A binder for this site on the putative HNH nuclease YajD, from Bacillales, had to grip a surface made mostly of loops. Backbone groups and small polar side chains, which need hydrogen-bond partners when they leave water, lay beside aliphatic and aromatic groups suited to nonpolar contact.

Target sequence: MKFVKEHNMNNTTQKKICSNCGKVIPYTATCECKKKANRLRNAEKDKRKPEEKKFFNSTRWKKLRKRIMDRDGGYCQRCLIKYNIITTSSLEAHHIKPRNKYPELRWNVDNLVTLCKSCNTSIGTKEELDFPFEMPNDDERGYVL

Starting design, a 77-residue minibinder: PPKKMKMSYKGKSLLFIPLKGNRAKMIVRDDSNPKGEPDISPLTLDEVQQFADNFKAEGNYSMHRKFMLLVAVIKAA

Computed backbone of the complex, before any changes:
């Protein structure tokens, strides 16, 4: 099977074409145009309020985010519940009650759920989920795969 | 039981559709050519397990866990 063979041969030094600018680059490399776009996005994040930057860069948040993703099995909860699809890429920890209006809930594990970027954008800053989410316990999460 | 499972790996988008009889269909799209024809391949549970084992052997525990999740998804179909 082509995917397996490529992986089992330790993925060769083949080239790929950047989806953003069309430049030919090594298969394992990141294109300079994507690196530039990443720098521009980081500059936009730096224009955000200083307290927001401090919150999302904090060690406490990074540990909580990891805890929530481990709790949720490493996949988007909305994709599973609404569409019966397991999505494991581009995951974020979403505040159900938005942090700006409910700062007292910003660390509350019951106010957090794992969503992919697309689902996170779709819900936005609404104060409720559009799907029935039940908090998994450690036993269920521990065998999730 | 989940109808589909999505992964990303090395610039490719992988979609797995579980089938009865411990099988799946794997649909691979190159992110650099989203309108191109996908590569569609049948998979057996043994082949998915082999992917998981190979990722573990090379130390890619993230992909190992994702393929073990796929094993469970296929068994549930």

All structures and binding changes described here were computed by a model, and none was measured.

At the start, the backbone of binder K3, K4 and K6 paired with that of target N84, I86 and T88, while binder M5 rested on target I86. From the binder's second helix, K66, L69 and A72 reached a patch comprising target Y75, T88 and L145. A separate binder cluster, including Y9, surrounded target F3. Each variant was made from the best design so far, the incumbent, and compared with it.

## Variant 1: A72->K

A72->K, in the binder's second helix, raised predicted affinity greatly and became the incumbent. The alanine had touched target L145, whereas the lysine lay against target Y143 in a shifted pose. Lysine's long carbon chain can cover an aromatic ring that a methyl group cannot reach, which may explain the gain, although the repositioning could also have contributed.

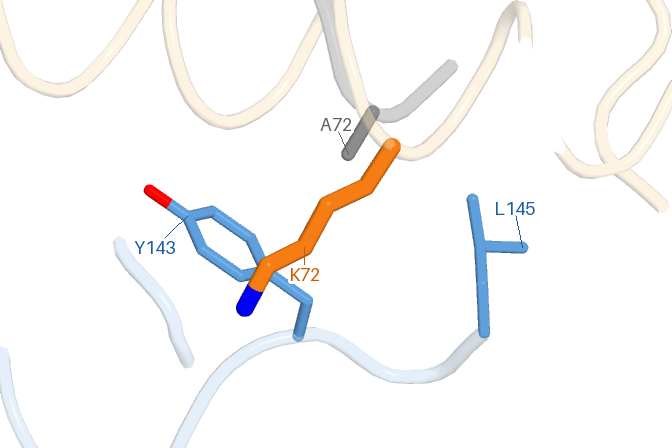
Binder A72->K near target Y143 and L145, with the old side chain gray, the new one orange and target residues blue. The close-ups each come from a single predicted structure, whose polar contacts are dashed; some don't hold up in repeat predictions, and the text doesn't count them.

## Variant 2: F55->V

With F55->V in the first helix, computed binding stayed about level, and the incumbent was retained. Neither side chain held a lasting contact with the target. The pose moved and binder K3 picked up target I85, without an evident benefit.

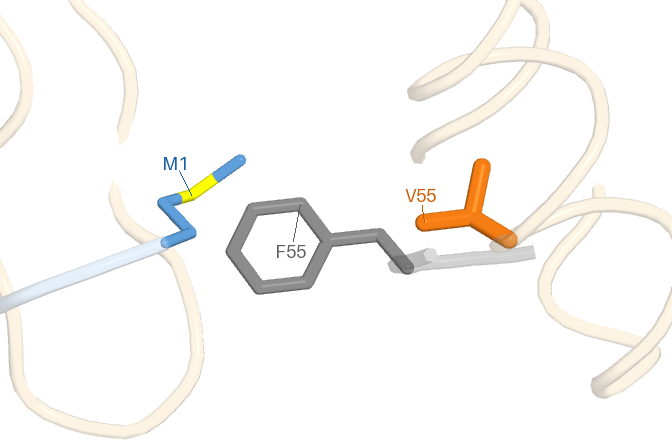
Binder F55->V, shown with target M1.

## Variant 3: M5->E

M5->E, in the first strand, was predicted to be very harmful and was discarded. Methionine had covered target I86, but with glutamate the binder could not be placed reliably. A likely cause was the cost of pressing a charged carboxylate against a hydrocarbon side chain that could not replace its water.

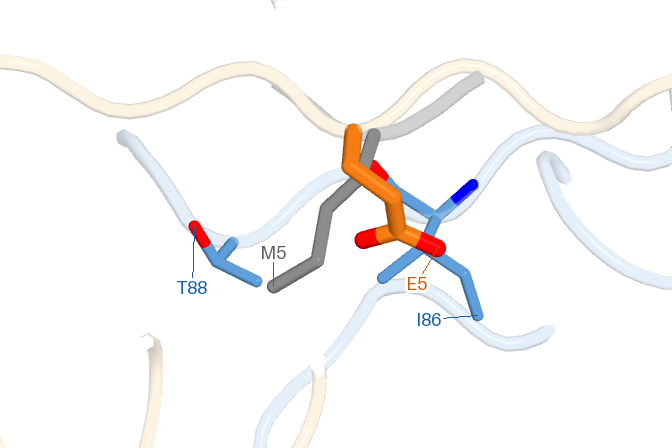
Binder M5->E laid onto the earlier design's pose, beside target I86 and T88.

## Variant 4: K6->E

K6->E, at the next position along the strand, ranked higher and joined K72 in the incumbent. The backbone hydrogen bonds to target I86 and T88 persisted, while the residue's packing moved from target I85 to T87. Binder P2 also lost a contact with target L145. Glutamate may have suited the hydroxyl-rich stretch around target T87 better than lysine did.

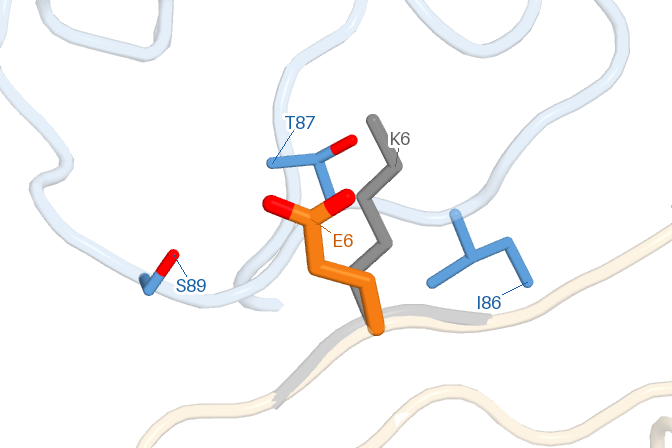
Binder K6->E with target I86, T87 and S89, the old binder laid onto the new pose.

## Variant 5: K3->R

K3->R, in the binder's N-terminal loop, made little difference to predicted affinity and was not kept. In a shifted pose, arginine preserved the backbone pairing and packing with target N84, gave up target I85 and hydrogen-bonded to the backbone of target Y83. The gain and loss may have canceled.

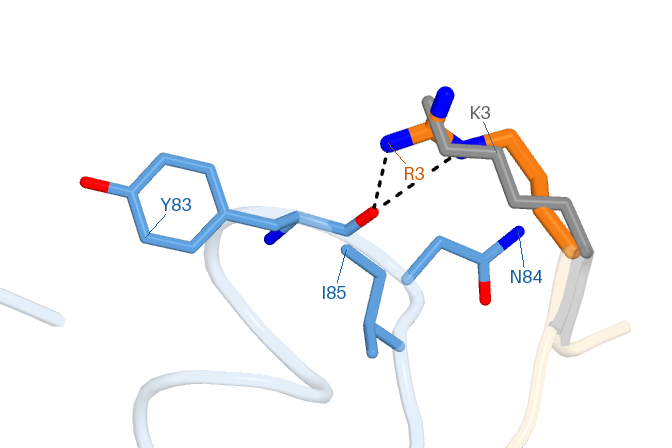
Binder K3->R with target Y83, N84 and I85, the old binder laid onto the new pose.

## Variant 6: D53->A

The first-helix mutation D53->A was predicted to be harmless but no improvement, so the incumbent stood. Although the pose changed, neither aspartate nor alanine engaged the target consistently, which probably explains why removing the charge mattered so little.

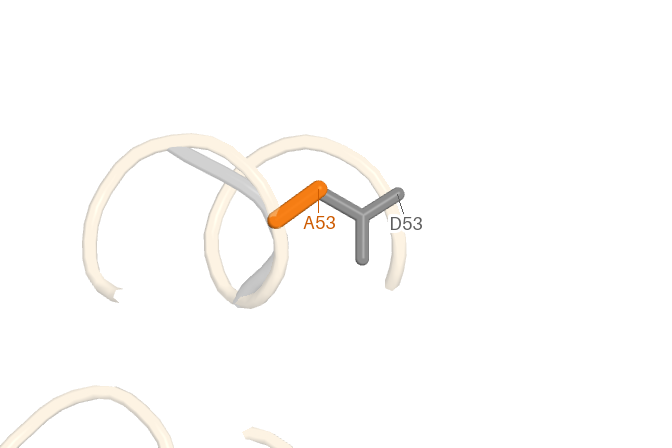
Binder D53->A, the old binder laid onto the new pose, with no target residue close enough to draw.

## Variant 7: K66->I

Computed binding went down with K66->I, in the second helix, and the mutation was dropped. Lysine had lain against target T88, which isoleucine only grazed, and binder E6 slipped from target T87 to I85. The shorter, branched side chain may have been poorly shaped to reach the threonine.

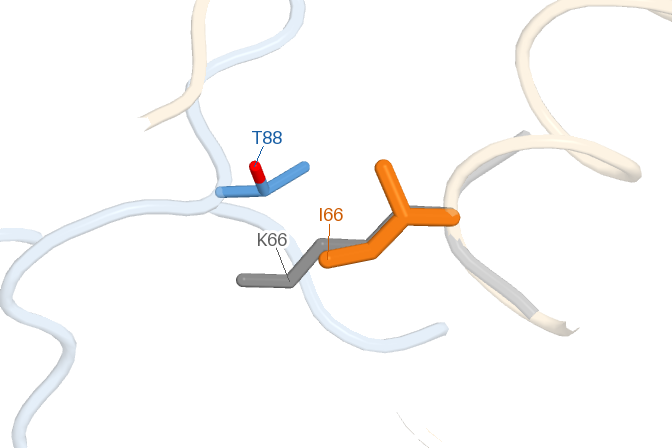
Binder K66->I beside target T88, the old binder laid onto the new pose.

## Variant 8: S8->Q

S8->Q, in the first strand, ranked alongside the incumbent and did not replace it. Serine had scarcely reached target S89, and the longer glutamine settled against it. Extra contact with so small and polar a residue apparently offered little.

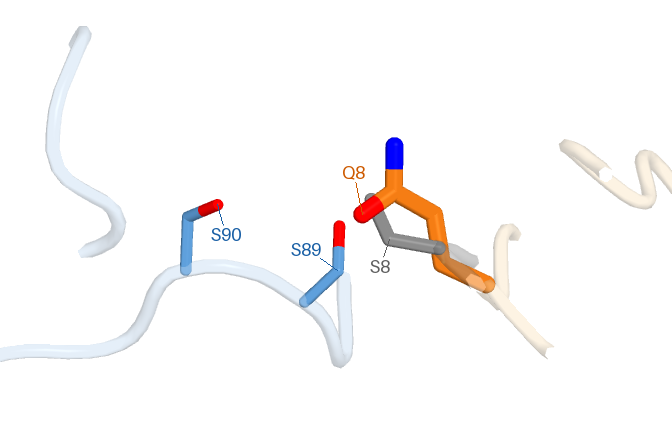
Binder S8->Q near target S89 and S90.

## Variant 9: K66->N

K66->N left predicted affinity essentially unchanged, and lysine stayed in the second helix. Asparagine kept the packing against target T88 and added a hydrogen bond to it. As the pose shifted, binder P2 met target L145 and binder Y9 met target F3. The new hydrogen bond may merely have replaced one to water.

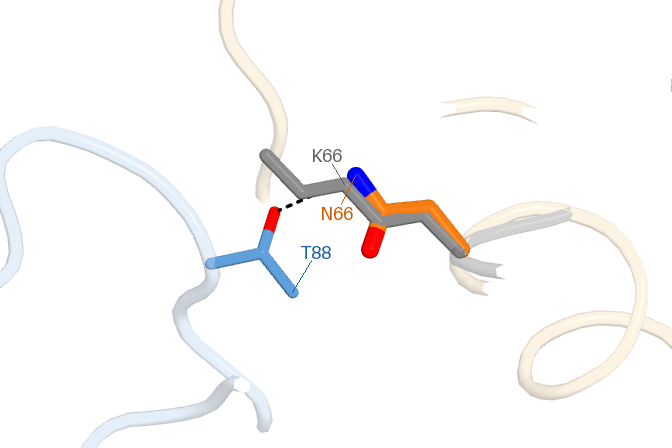
Binder K66->N beside target T88, the old binder laid onto the new pose.

## Variant 10: L69->W

L69->W, also in the second helix, ranked far lower and was rejected. Leucine had fitted against target Y75 and L145, whereas the tryptophan variant yielded no trustworthy placement. Both residues are hydrophobic, so size and shape were the likely problem, with the rigid indole needing more room than this spot allowed.

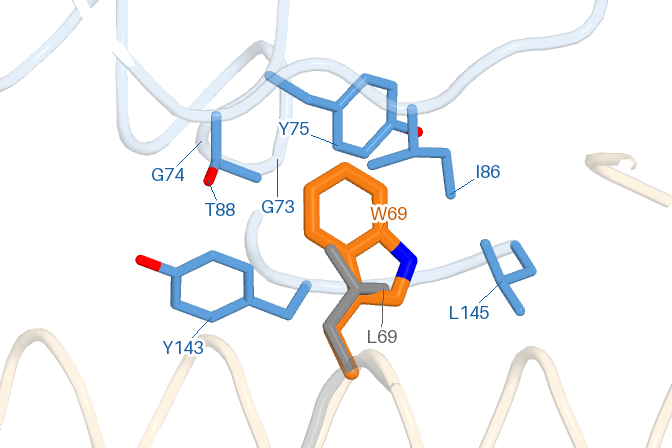
Binder L69->W laid onto the earlier design's pose, among target residues including Y75, I86, Y143 and L145.

## Variant 11: K66->Q

K66->Q was predicted to be harmful and was set aside. Like asparagine, glutamine retained lysine's contact with target T88 and hydrogen-bonded to it, so the local contacts did not explain why the two amides fared differently. The pose shifted, and binder E6 gained contact with target I85, as it had with K66->I.

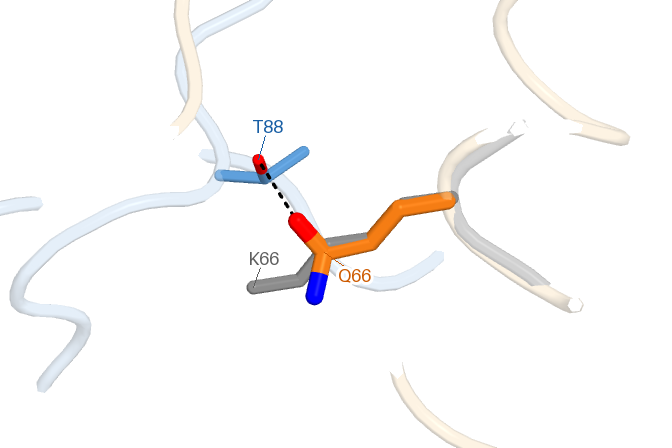
Binder K66->Q beside target T88, the old binder laid onto the new pose.

## Variant 12: P42->E

After P42->E, in the fourth strand, computed binding was much the same and the incumbent remained. The pose moved, but neither residue had a stable partner on the target. Away from the interface, the added carboxylate could presumably stay in water.

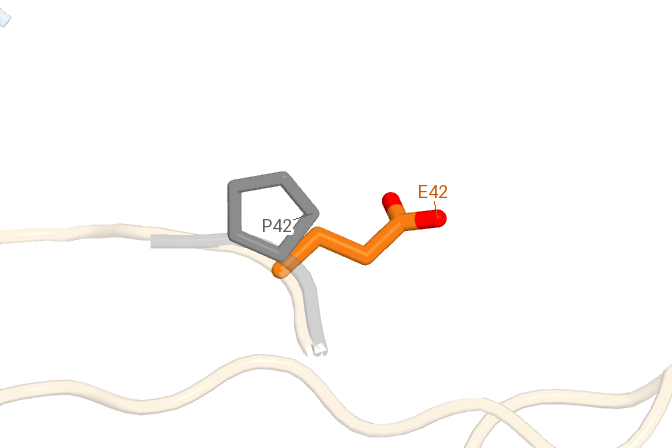
Binder P42->E, the old binder laid onto the new pose, with no target residue in drawing range.

## Variant 13: E6->F

E6->F lowered predicted affinity, so glutamate was kept in the first strand. The backbone hydrogen bonds to target I86 and T88 survived a change of pose, but phenylalanine leaned on target I85 instead of T87, as the original lysine had. Since all three residues made those backbone bonds, glutamate's advantage plausibly came from its side chain's fit to the polar part of the loop.

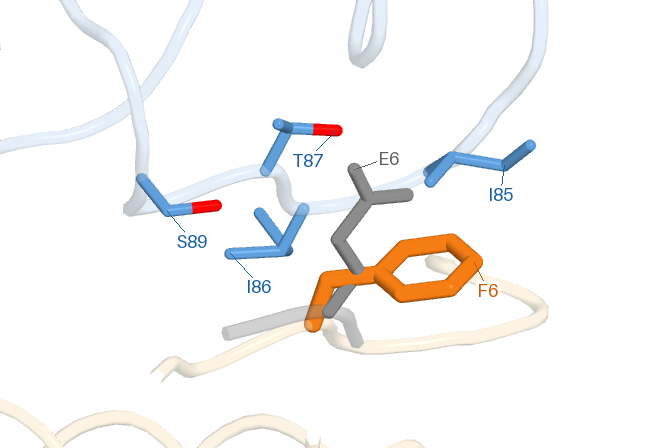
Binder E6->F with target I85, I86, T87 and S89.

## Variant 14: K20->N

The loop mutation K20->N was predicted to be neutral and was not carried forward. Neither lysine nor asparagine made a persistent target contact. Despite a shift in pose, this positive charge appeared dispensable.

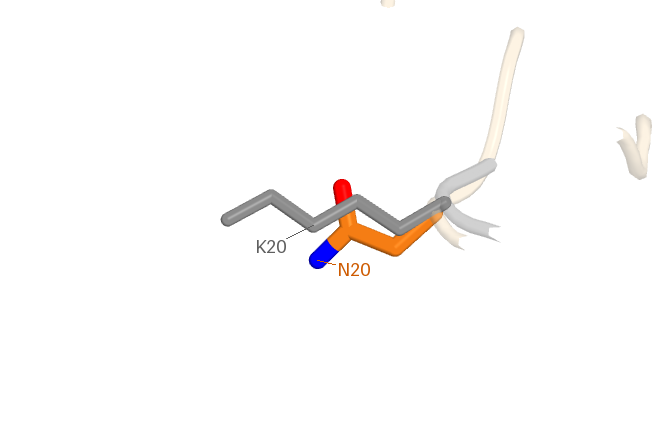
Binder K20->N, with no target residue near enough to show.

## Variant 15: K66->Y

K66->Y ranked about level with the incumbent, which stayed in place. In an altered pose, tyrosine maintained contact with target T88 and extended to target G74, touching it and hydrogen-bonding to its backbone. This helix position evidently had room for a ring, though the added reach brought no predicted gain.

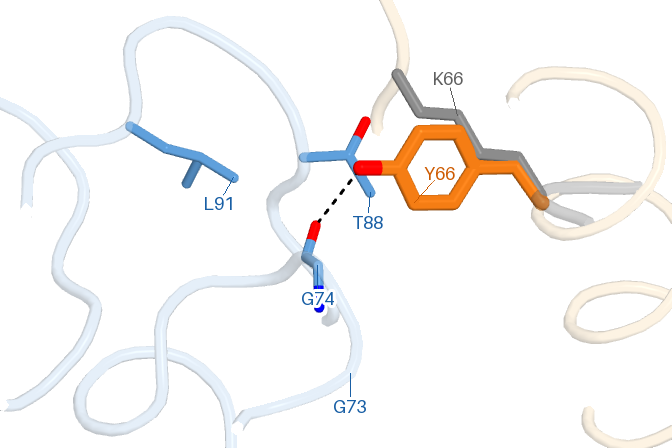
Binder K66->Y with target G73, G74, T88 and L91, the old binder laid onto the new pose.

## Variant 16: K4->A

With K4->A, in the N-terminal loop, computed binding went up, and the variant became the incumbent. Alanine touched target I85 and paired with the backbone of target I86 just as lysine had, so these contacts did not account for the gain. The pose shifted, and shedding a flexible, charged side chain may have let the neighboring segment settle better.

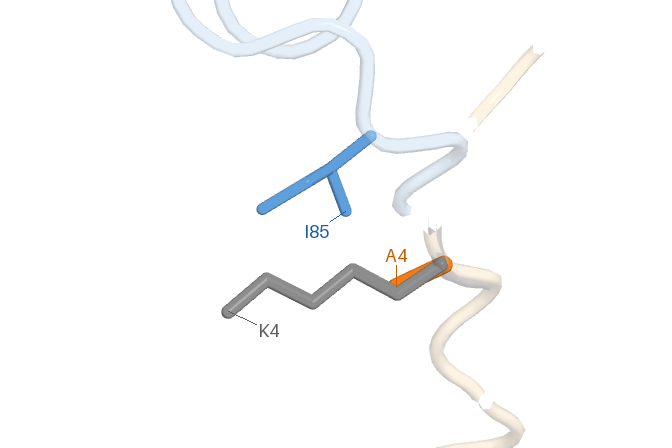
Binder K4->A beside target I85, the old binder laid onto the new pose.

## The resulting design

The best design combined A72->K + K6->E + K4->A. It ranked far higher than the start, and its interface was predicted with confidence.

Final sequence: PPKAMEMSYKGKSLLFIPLKGNRAKMIVRDDSNPKGEPDISPLTLDEVQQFADNFKAEGNYSMHRKFMLLVKVIKAA

In this complex, the side chain of binder E6 hydrogen-bonded to the backbone of target T88 and S89 and to the S89 side chain. Binder P2, L69, K72 and V73 gathered around target Y143, while binder R65, K66 and L69 met target L145. The starting contacts with target F3 were absent.

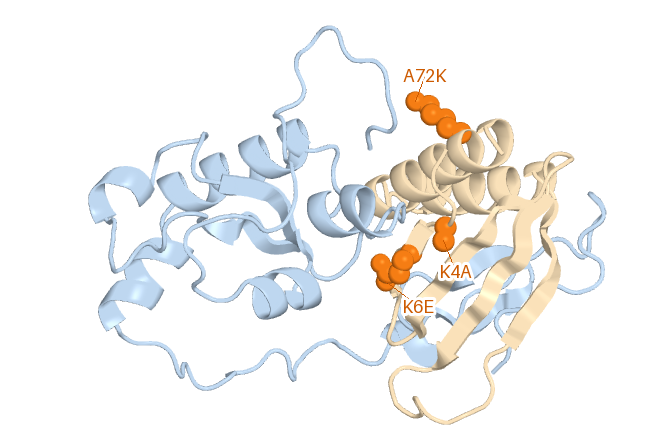
The whole final complex, with the target pale blue, the binder pale orange and side chains that differ from the start as orange spheres.

## What the predictions favored

The predictions favored an extended binder segment paired through its backbone with target N84, I86 and T88, together with a helix covering target Y143 and L145. In the segment, they preferred a small alanine at binder position 4, a nonpolar methionine at 5 against target I86, and glutamate at 6 toward target T87 to S89. In the helix, they preferred leucine at 69 and a long lysine at 72 against target Y143. Binder position 66 accepted lysine, asparagine or tyrosine about equally, and the mutations tried at 3, 8, 20, 42, 53 and 55 made little difference, even when they added contacts.

The binder substitutions most clearly to avoid were a carboxylate at 5 and the bulk of tryptophan at 69, followed by phenylalanine at 6 and isoleucine or glutamine at 66.